Design review of a helical minibinder against a bacterial STAS domain protein

The starting design is a 94-residue minibinder that lays two helices across a largely helical face of its target, a bacterial STAS domain-containing protein.

Target sequence: MSDFNVEIIQTGKVTVVRTQGYLDDIGGKVFREKCLEIIGKGQFYFVFNLEKTPVINSTGLSTLLDIMVQIIDYNEGEVAITGLSKLTQTALQMTGVMTLCEAYPTEDEAVAAIAEAAG

Starting design: RRRRRSRRRRRRRRRRRRRNRLRWLRRWYRNFKDYADEVFAKIMKEADDEEEKEELKELYEDLKENGLDPLEKIFRRYLRQRNDKRRKRRRKRR

Backbone model:
């Protein structure tokens, strides 16, 4: 299993989380830890860029959903997703995760949408 | 005055989107397993590449075997917490 990595880019109120690697139980743990750290600092407006995460499994999906619920419901934030592969898009559609967020063709469009939501 | 109107419209749009998402999630959740099967069948019909089909099959089997119960628990918890927040607000107003 290769390393799962996260790059964090703060742009105003928007936090861009760029993942790299397989979003499974191991990658999901890293993803959760990083997202909870950002949430703990009071940041609630996220872009998840999955361009370098073309594969996801059920455990990774559960982690993604849980984090999205914490951002959107508990902290009244918002999430946009970009960089979906056919597989990851299908995973989000089949499980209803896509009902919690909007997907955008590019990171710039996702950032613009979340910046507008953040006010 | 222009700034005020723009902020009010943004807040209303955000609230409407959130309500719509919750309504869709509640409806979707009641049919969750049937919906997953229907979406998978649709996407398999549209897939052209044998490698893509195999990856989709593996994802689907993983979801059926290992994924649907954990995801269901997260959705159920989410919906319960939304109901609790509503009940607390109503009590507070009384």
């Amino acid at each position: 299993m290769s390393d799962f990595n996260v790059e964090i880019i703060q742009t105003g109120k928007v936090t861009v989380v760029r993942t790299q690697g397989y979003l499974d139980d191991i990658g999901g743990k890293v993803f959760r830890e990083k997202c909870l750290e950002i949430i703990g600092k009071g940041q609630f407006y996220f872009v998840f860029n999955l361009e370098k995460t073309p594969v996801i499994n059920s455990t990774g999906l559960s982690t993604l959903l849980d984090i999205m619920v914490q951002i959107i419901d508990y902290n009244e934030g918002e999430v946009a997703i970009t960089g979906l592969s056919k597989l990851t898009q299908t995973a989000l559609q089949m499980t209803g995760v896509m009902t919690l967020c909007e997907a955008y063709p590019t990171e710039d469009e996702a950032v613009a949408a979340i910046a507008e939501a953040a006010g | 005055r222009r700034r005020r109107r723009s902020r009010r419209r943004r807040r209303r749009r955000r609230r409407r989107r959130r309500r719509n998402r919750l309504r869709w999630l509640r409806r979707w959740y009641r049919n969750f397993k049937d919906y997953a099967d229907e979406v998978f069948a649709k996407i398999m019909k549209e897939a052209d590449d044998e490698e893509e089909k195999e990856e989709l099959k593996e994802l689907y089997e993983d979801l059926k075997e290992n994924g649907l119960d954990p995801l269901e628990k997260i959705f159920r918890r989410y919906l319960r917490q939304r109901n609790d927040k509503r009940r607390k607000r109503r009590r507070k107003r009384r």

The binder's first helix brings Trp28, Phe32, Val39 and Phe40 against the target's Met94 to Gly96. Its second runs from the target's Lys86 past Ser58 and Leu65 to Tyr74, with nonpolar contacts in the middle and salt bridges toward the ends. All structures and binding effects here are model predictions, and experiments might show otherwise.

The first variant puts leucine in place of the binder's Arg77, which forms a salt bridge with target Asp66, and phenylalanine in place of Tyr78, which lies against target Val69 and Asp73. The pair is computed to be unfavorable, and no reliable pose emerges. Removing a charge and a hydroxyl beside acidic residues may be costly, but neither substitution can be singled out.

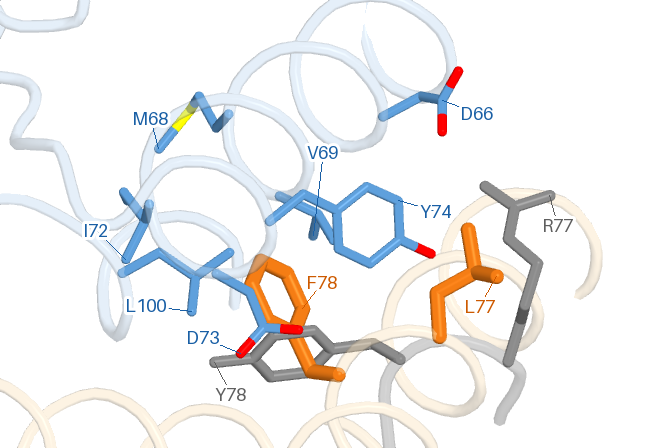
Leu77 and Phe78, overlaid on the earlier pose near target Asp66, Val69 and Asp73, with old side chains gray, new ones orange and target residues blue. Dashes in these pictures mark polar contacts in a single prediction; only those that persist from model to model count as bonds in the text.

Next comes glutamine in place of Tyr35, which only grazes the target's Gln93 and Met94. This variant comes out behind in the prediction and cannot be placed with confidence. Such light contacts do not explain the result; the ring may help support the binder's own fold.

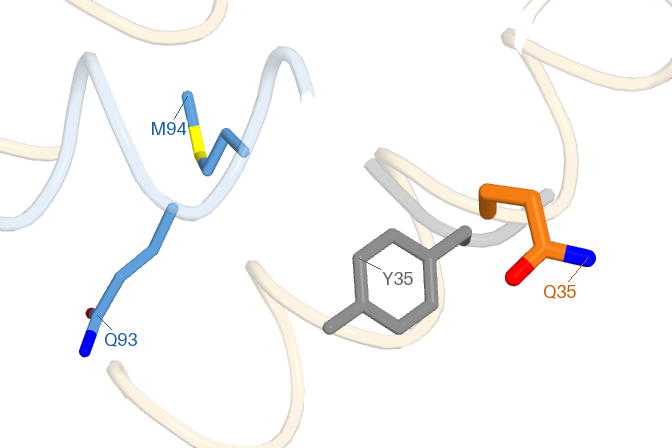
Glutamine in place of Tyr35, near target Gln93 and Met94.

Phenylalanine in place of Leu63 enlarges a side chain that rests on target Ser58 and Thr95. Predicted affinity is lower, and the pose is uncertain. A rigid ring may fit this spot less well than a branched aliphatic chain.

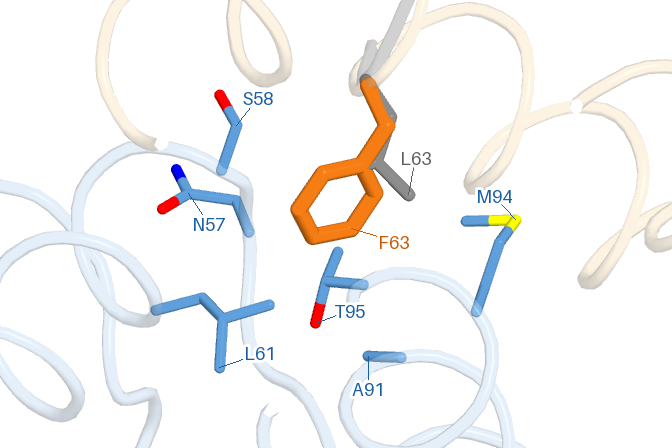
Phenylalanine in place of Leu63, among target Ser58, Leu61, Met94 and Thr95.

Serine in place of Phe75 changes a residue that sits against the target's Leu65 and Gly96. The substitution is computed to be unfavorable, with no dependable binding arrangement. A small polar group probably leaves a gap where the ring supplied nonpolar bulk.

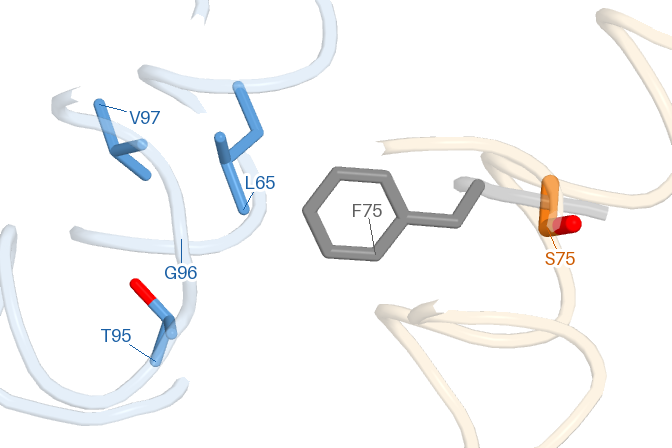
Serine in place of Phe75, near target Leu65 and Gly96.

Another variant combines phenylalanine in place of Leu59, which touches target Leu87, Ala91 and Met94, with glycine in place of Asp62, which hydrogen-bonds to target Ser58. It falls behind the starting design in the prediction and finds no convincing pose. Crowding by the ring, lost hydrogen bonds or a helix loosened by glycine could each be responsible.

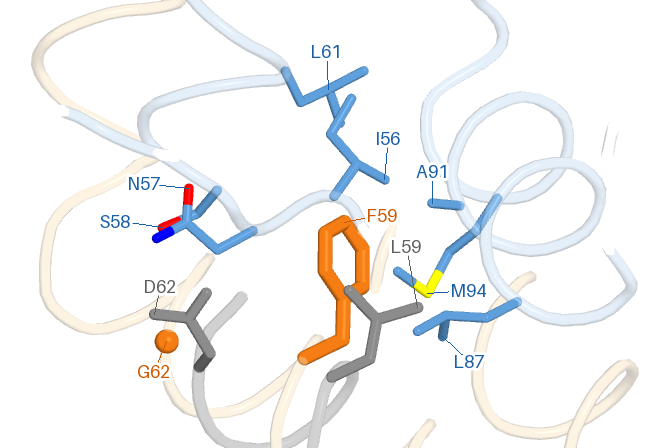
Phe59 and Gly62 with target Ser58, Leu87, Ala91 and Met94.

Methionine in place of Gly67 adds a side chain where the binder only brushes target Ser58. Predicted affinity is higher, and this becomes the best design so far. Met67 reaches target Ser58, Ser62 and Thr95, while the binder's Leu71 gives up the latter two and Phe75 leaves target Leu65. The flexible chain probably fills spare room, and methionine also suits a helix better than glycine does.

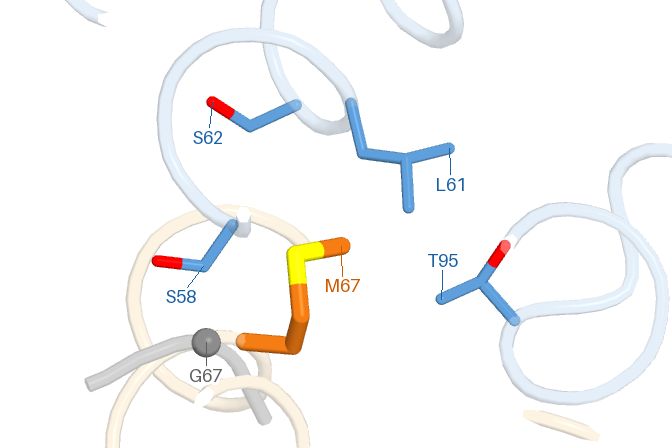
Methionine in place of Gly67, among target Ser58, Leu61, Ser62 and Thr95.

With Met67 retained, arginine in place of Glu55 reverses a charge at the fringe of target Leu87. The prediction is essentially unchanged, so Glu55 stays. Arginine makes the same marginal contact, suggesting that charge matters little here.

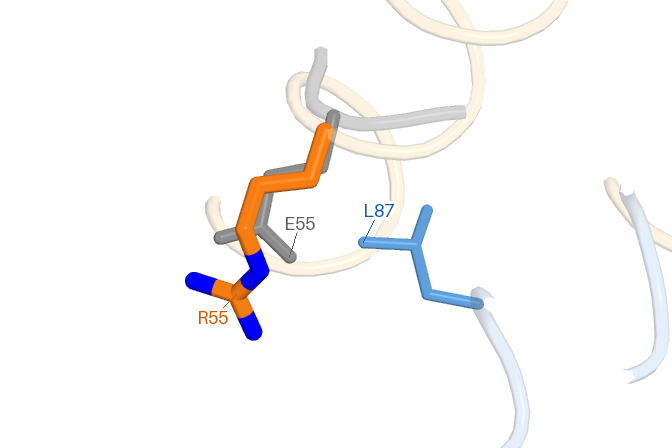
Arginine in place of Glu55, beside target Leu87.

Tryptophan goes in place of Arg21, which pairs with target Glu78, touches Thr99 and Leu100, and hydrogen-bonds to the Leu100 backbone. The variant comes out about level in the prediction and is not kept. The ring meets target Val69 and Leu100, so new nonpolar contact may roughly offset the lost polar bonds.

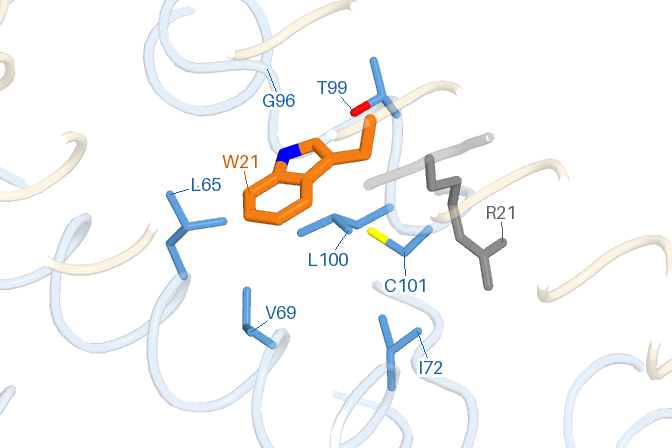
Tryptophan in place of Arg21, near target Val69, Thr99 and Leu100.

Lysine in place of Arg77 keeps a positive charge that pairs with target Asp66 but also lies near target Arg32. The change is computed to be favorable and is carried forward. Both the salt bridge and the nearby like charge persist, and the binder's Trp28 gains a hydrogen bond to the backbone of target Met94. The local contacts do not reveal why lysine is preferred.

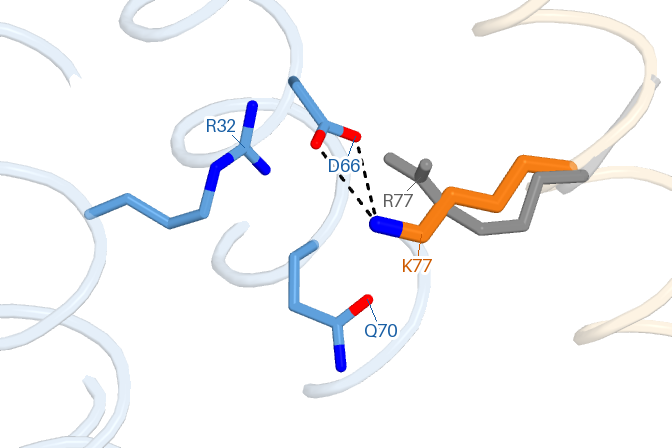
Lysine in place of Arg77, with target Arg32, Asp66 and Gln70.

The next variant has asparagine in place of Leu25, which contacts target Leu65, Gly96 and Leu100, and arginine in place of Ile74, which contacts target Ser62, Leu65 and Asp66. Predicted affinity is far lower, and no trustworthy pose remains. Both substitutions bring polar groups to the surface around target Leu65, where burying them is probably expensive, though their separate effects are unknown.

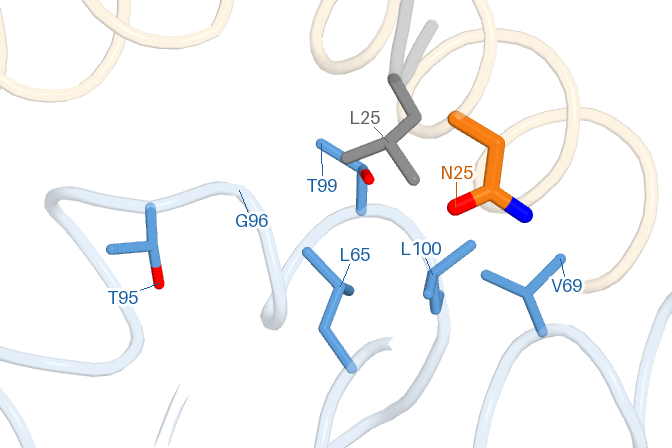
Asparagine in place of Leu25, overlaid on the earlier pose near target Leu65, Gly96 and Leu100.

Threonine in place of Ile43, a neighbor of target Thr90, comes with phenylalanine in place of Arg82, the salt-bridge partner of target Asp73. Together they come out behind in the prediction. Thr43 still touches target Thr90, but Phe82 finds no lasting partner, and the binder's Arg21 loses its bridge to target Glu78. The missing charge pairs are a plausible cause, although threonine may contribute.

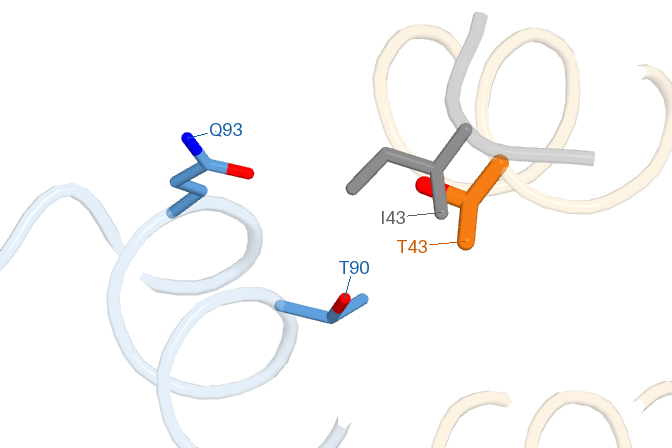
Threonine in place of Ile43, near target Thr90 and Gln93.

Methionine in place of Arg14, which lies against target Ala117, is paired with alanine in place of Ile43, beside target Thr90. This variant comes out ahead in the prediction, and both substitutions are kept. Met14 touches target Glu78 as well as Ala117, Ala43 nearly loses contact, and the binder's Asp48 gains a salt bridge to target Lys86. Position 43 apparently can do without bulk, but the credit cannot be divided.

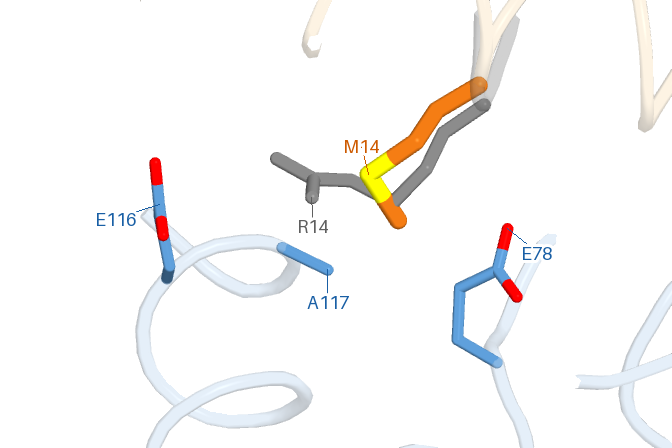
Methionine in place of Arg14, near target Glu78, Glu116 and Ala117.

Glycine in place of Arg23, which has no steady target contact, accompanies leucine in place of Ile74, now resting on target Leu65 and Asp66. Predicted affinity is much higher, making this the best design so far. Leu74 keeps those contacts and adds target Val69, and the binder's Tyr29 gains a hydrogen bond to the backbone of target Thr95. Leucine's shape may suit this nonpolar patch better, but Gly23, though it makes no steady contact, could act indirectly.

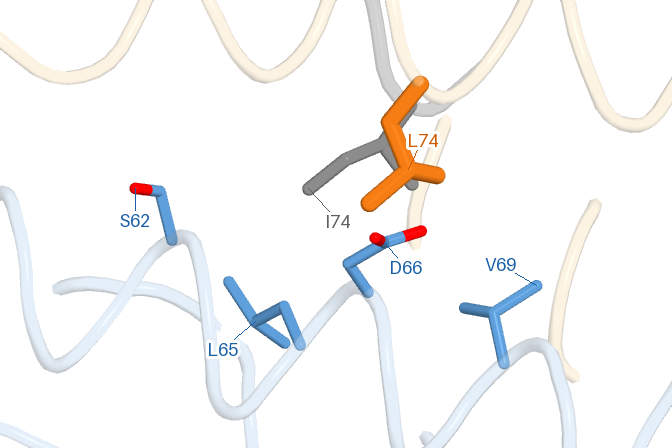
Leucine in place of Ile74, among target Ser62, Leu65, Asp66 and Val69.

Phenylalanine in place of Leu63 is tried again on this design, where the leucine touches target Ser58, Leu61, Met94 and Thr95. It is computed to be strongly unfavorable. The ring retains only target Met94 and Thr95, and the binder's Tyr29 loses its hold on Thr95. A poor fit that disturbs neighboring contacts seems likely.

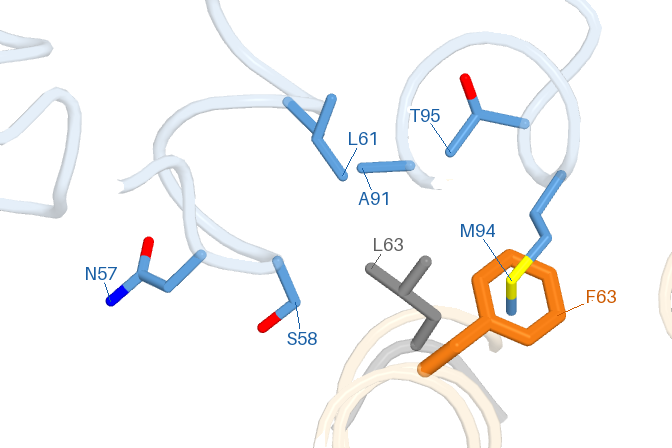
Phenylalanine in place of Leu63, with target Ser58, Leu61, Met94 and Thr95.

The same phenylalanine in place of Leu63 is then combined with glutamate in place of Pro70, which sits against target Ser62. The variant comes out far behind in the prediction. Phe63 now holds the leucine's contacts and adds target Asn57 and Ala91, and Glu70 hydrogen-bonds to target Ser62. However, the pose shifts, and the binder's Arg18 loses its bonds to target Glu76 and Glu78. The ring may be accommodated only at a cost elsewhere, though glutamate's share is unknown.

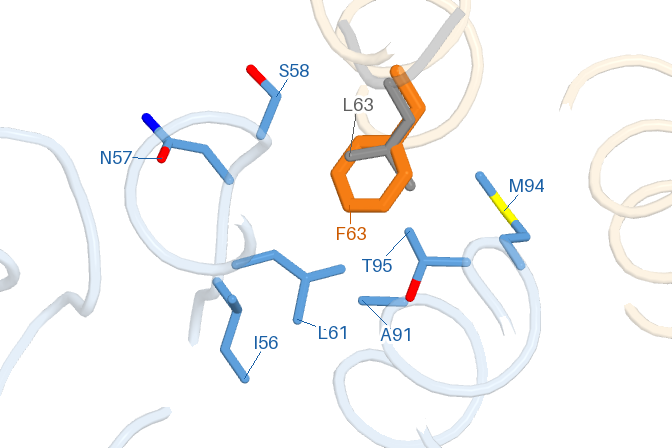
Phenylalanine in place of Leu63, among target Asn57, Ser58, Leu61, Ala91, Met94 and Thr95.

Lysine in place of Glu55 alters a side chain that now lies against target Leu87. Predicted affinity is about the same, and glutamate is retained. Lysine keeps the contact, which, as with arginine, suggests little preference for charge.

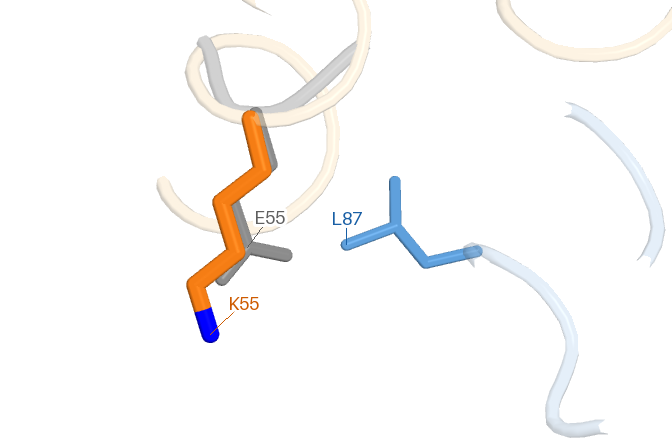
Lysine in place of Glu55, beside target Leu87.

The best design overall carries Met14, Gly23, Ala43, Met67, Leu74 and Lys77. Its predicted affinity is far higher than that of the starting design, and its interface is modelled with confidence.

Final design: RRRRRSRRRRRRRMRRRRRNRLGWLRRWYRNFKDYADEVFAKAMKEADDEEEKEELKELYEDLKENMLDPLEKLFRKYLRQRNDKRRKRRRKRR

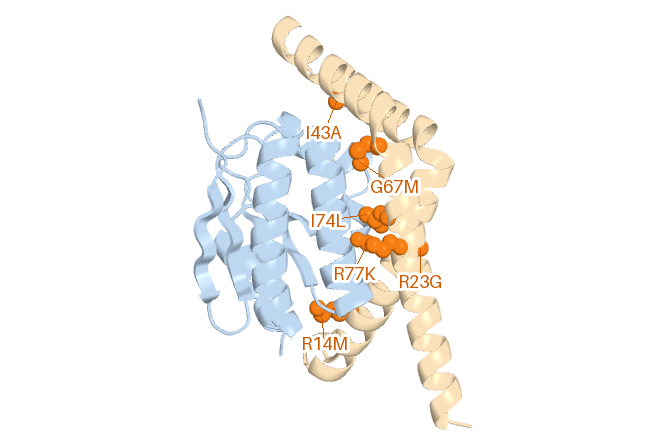
The final complex, with the target pale blue, the binder pale orange and side chains that differ from the start as orange spheres.

Against this target, the predictions favor well-fitted aliphatic side chains at the center: binder Leu63 and Met67 over target Ser58, Leu61 and Thr95, and binder Leu25 and Leu74 around target Leu65. Binder Trp28 and Tyr29 add hydrogen bonds to the target backbone at Met94 and Thr95, and binder Asp62 bonds to target Ser58. Around this core, the favored design sets positive charges against target acids, with Lys77 at Asp66, Arg82 at Asp73, and Arg18 and Arg21 at Glu78. Binder position 55 tolerates either charge, and position 21 also accepts tryptophan.

The predictions disfavor phenylalanine at binder position 63, even when it touches more of the target, as well as serine at 75 and glutamine at 35. Evidence from paired substitutions also cautions, less firmly, against polar residues at 25 and 74, uncharged ones at 77 and 82, and phenylalanine at 59 together with glycine at 62.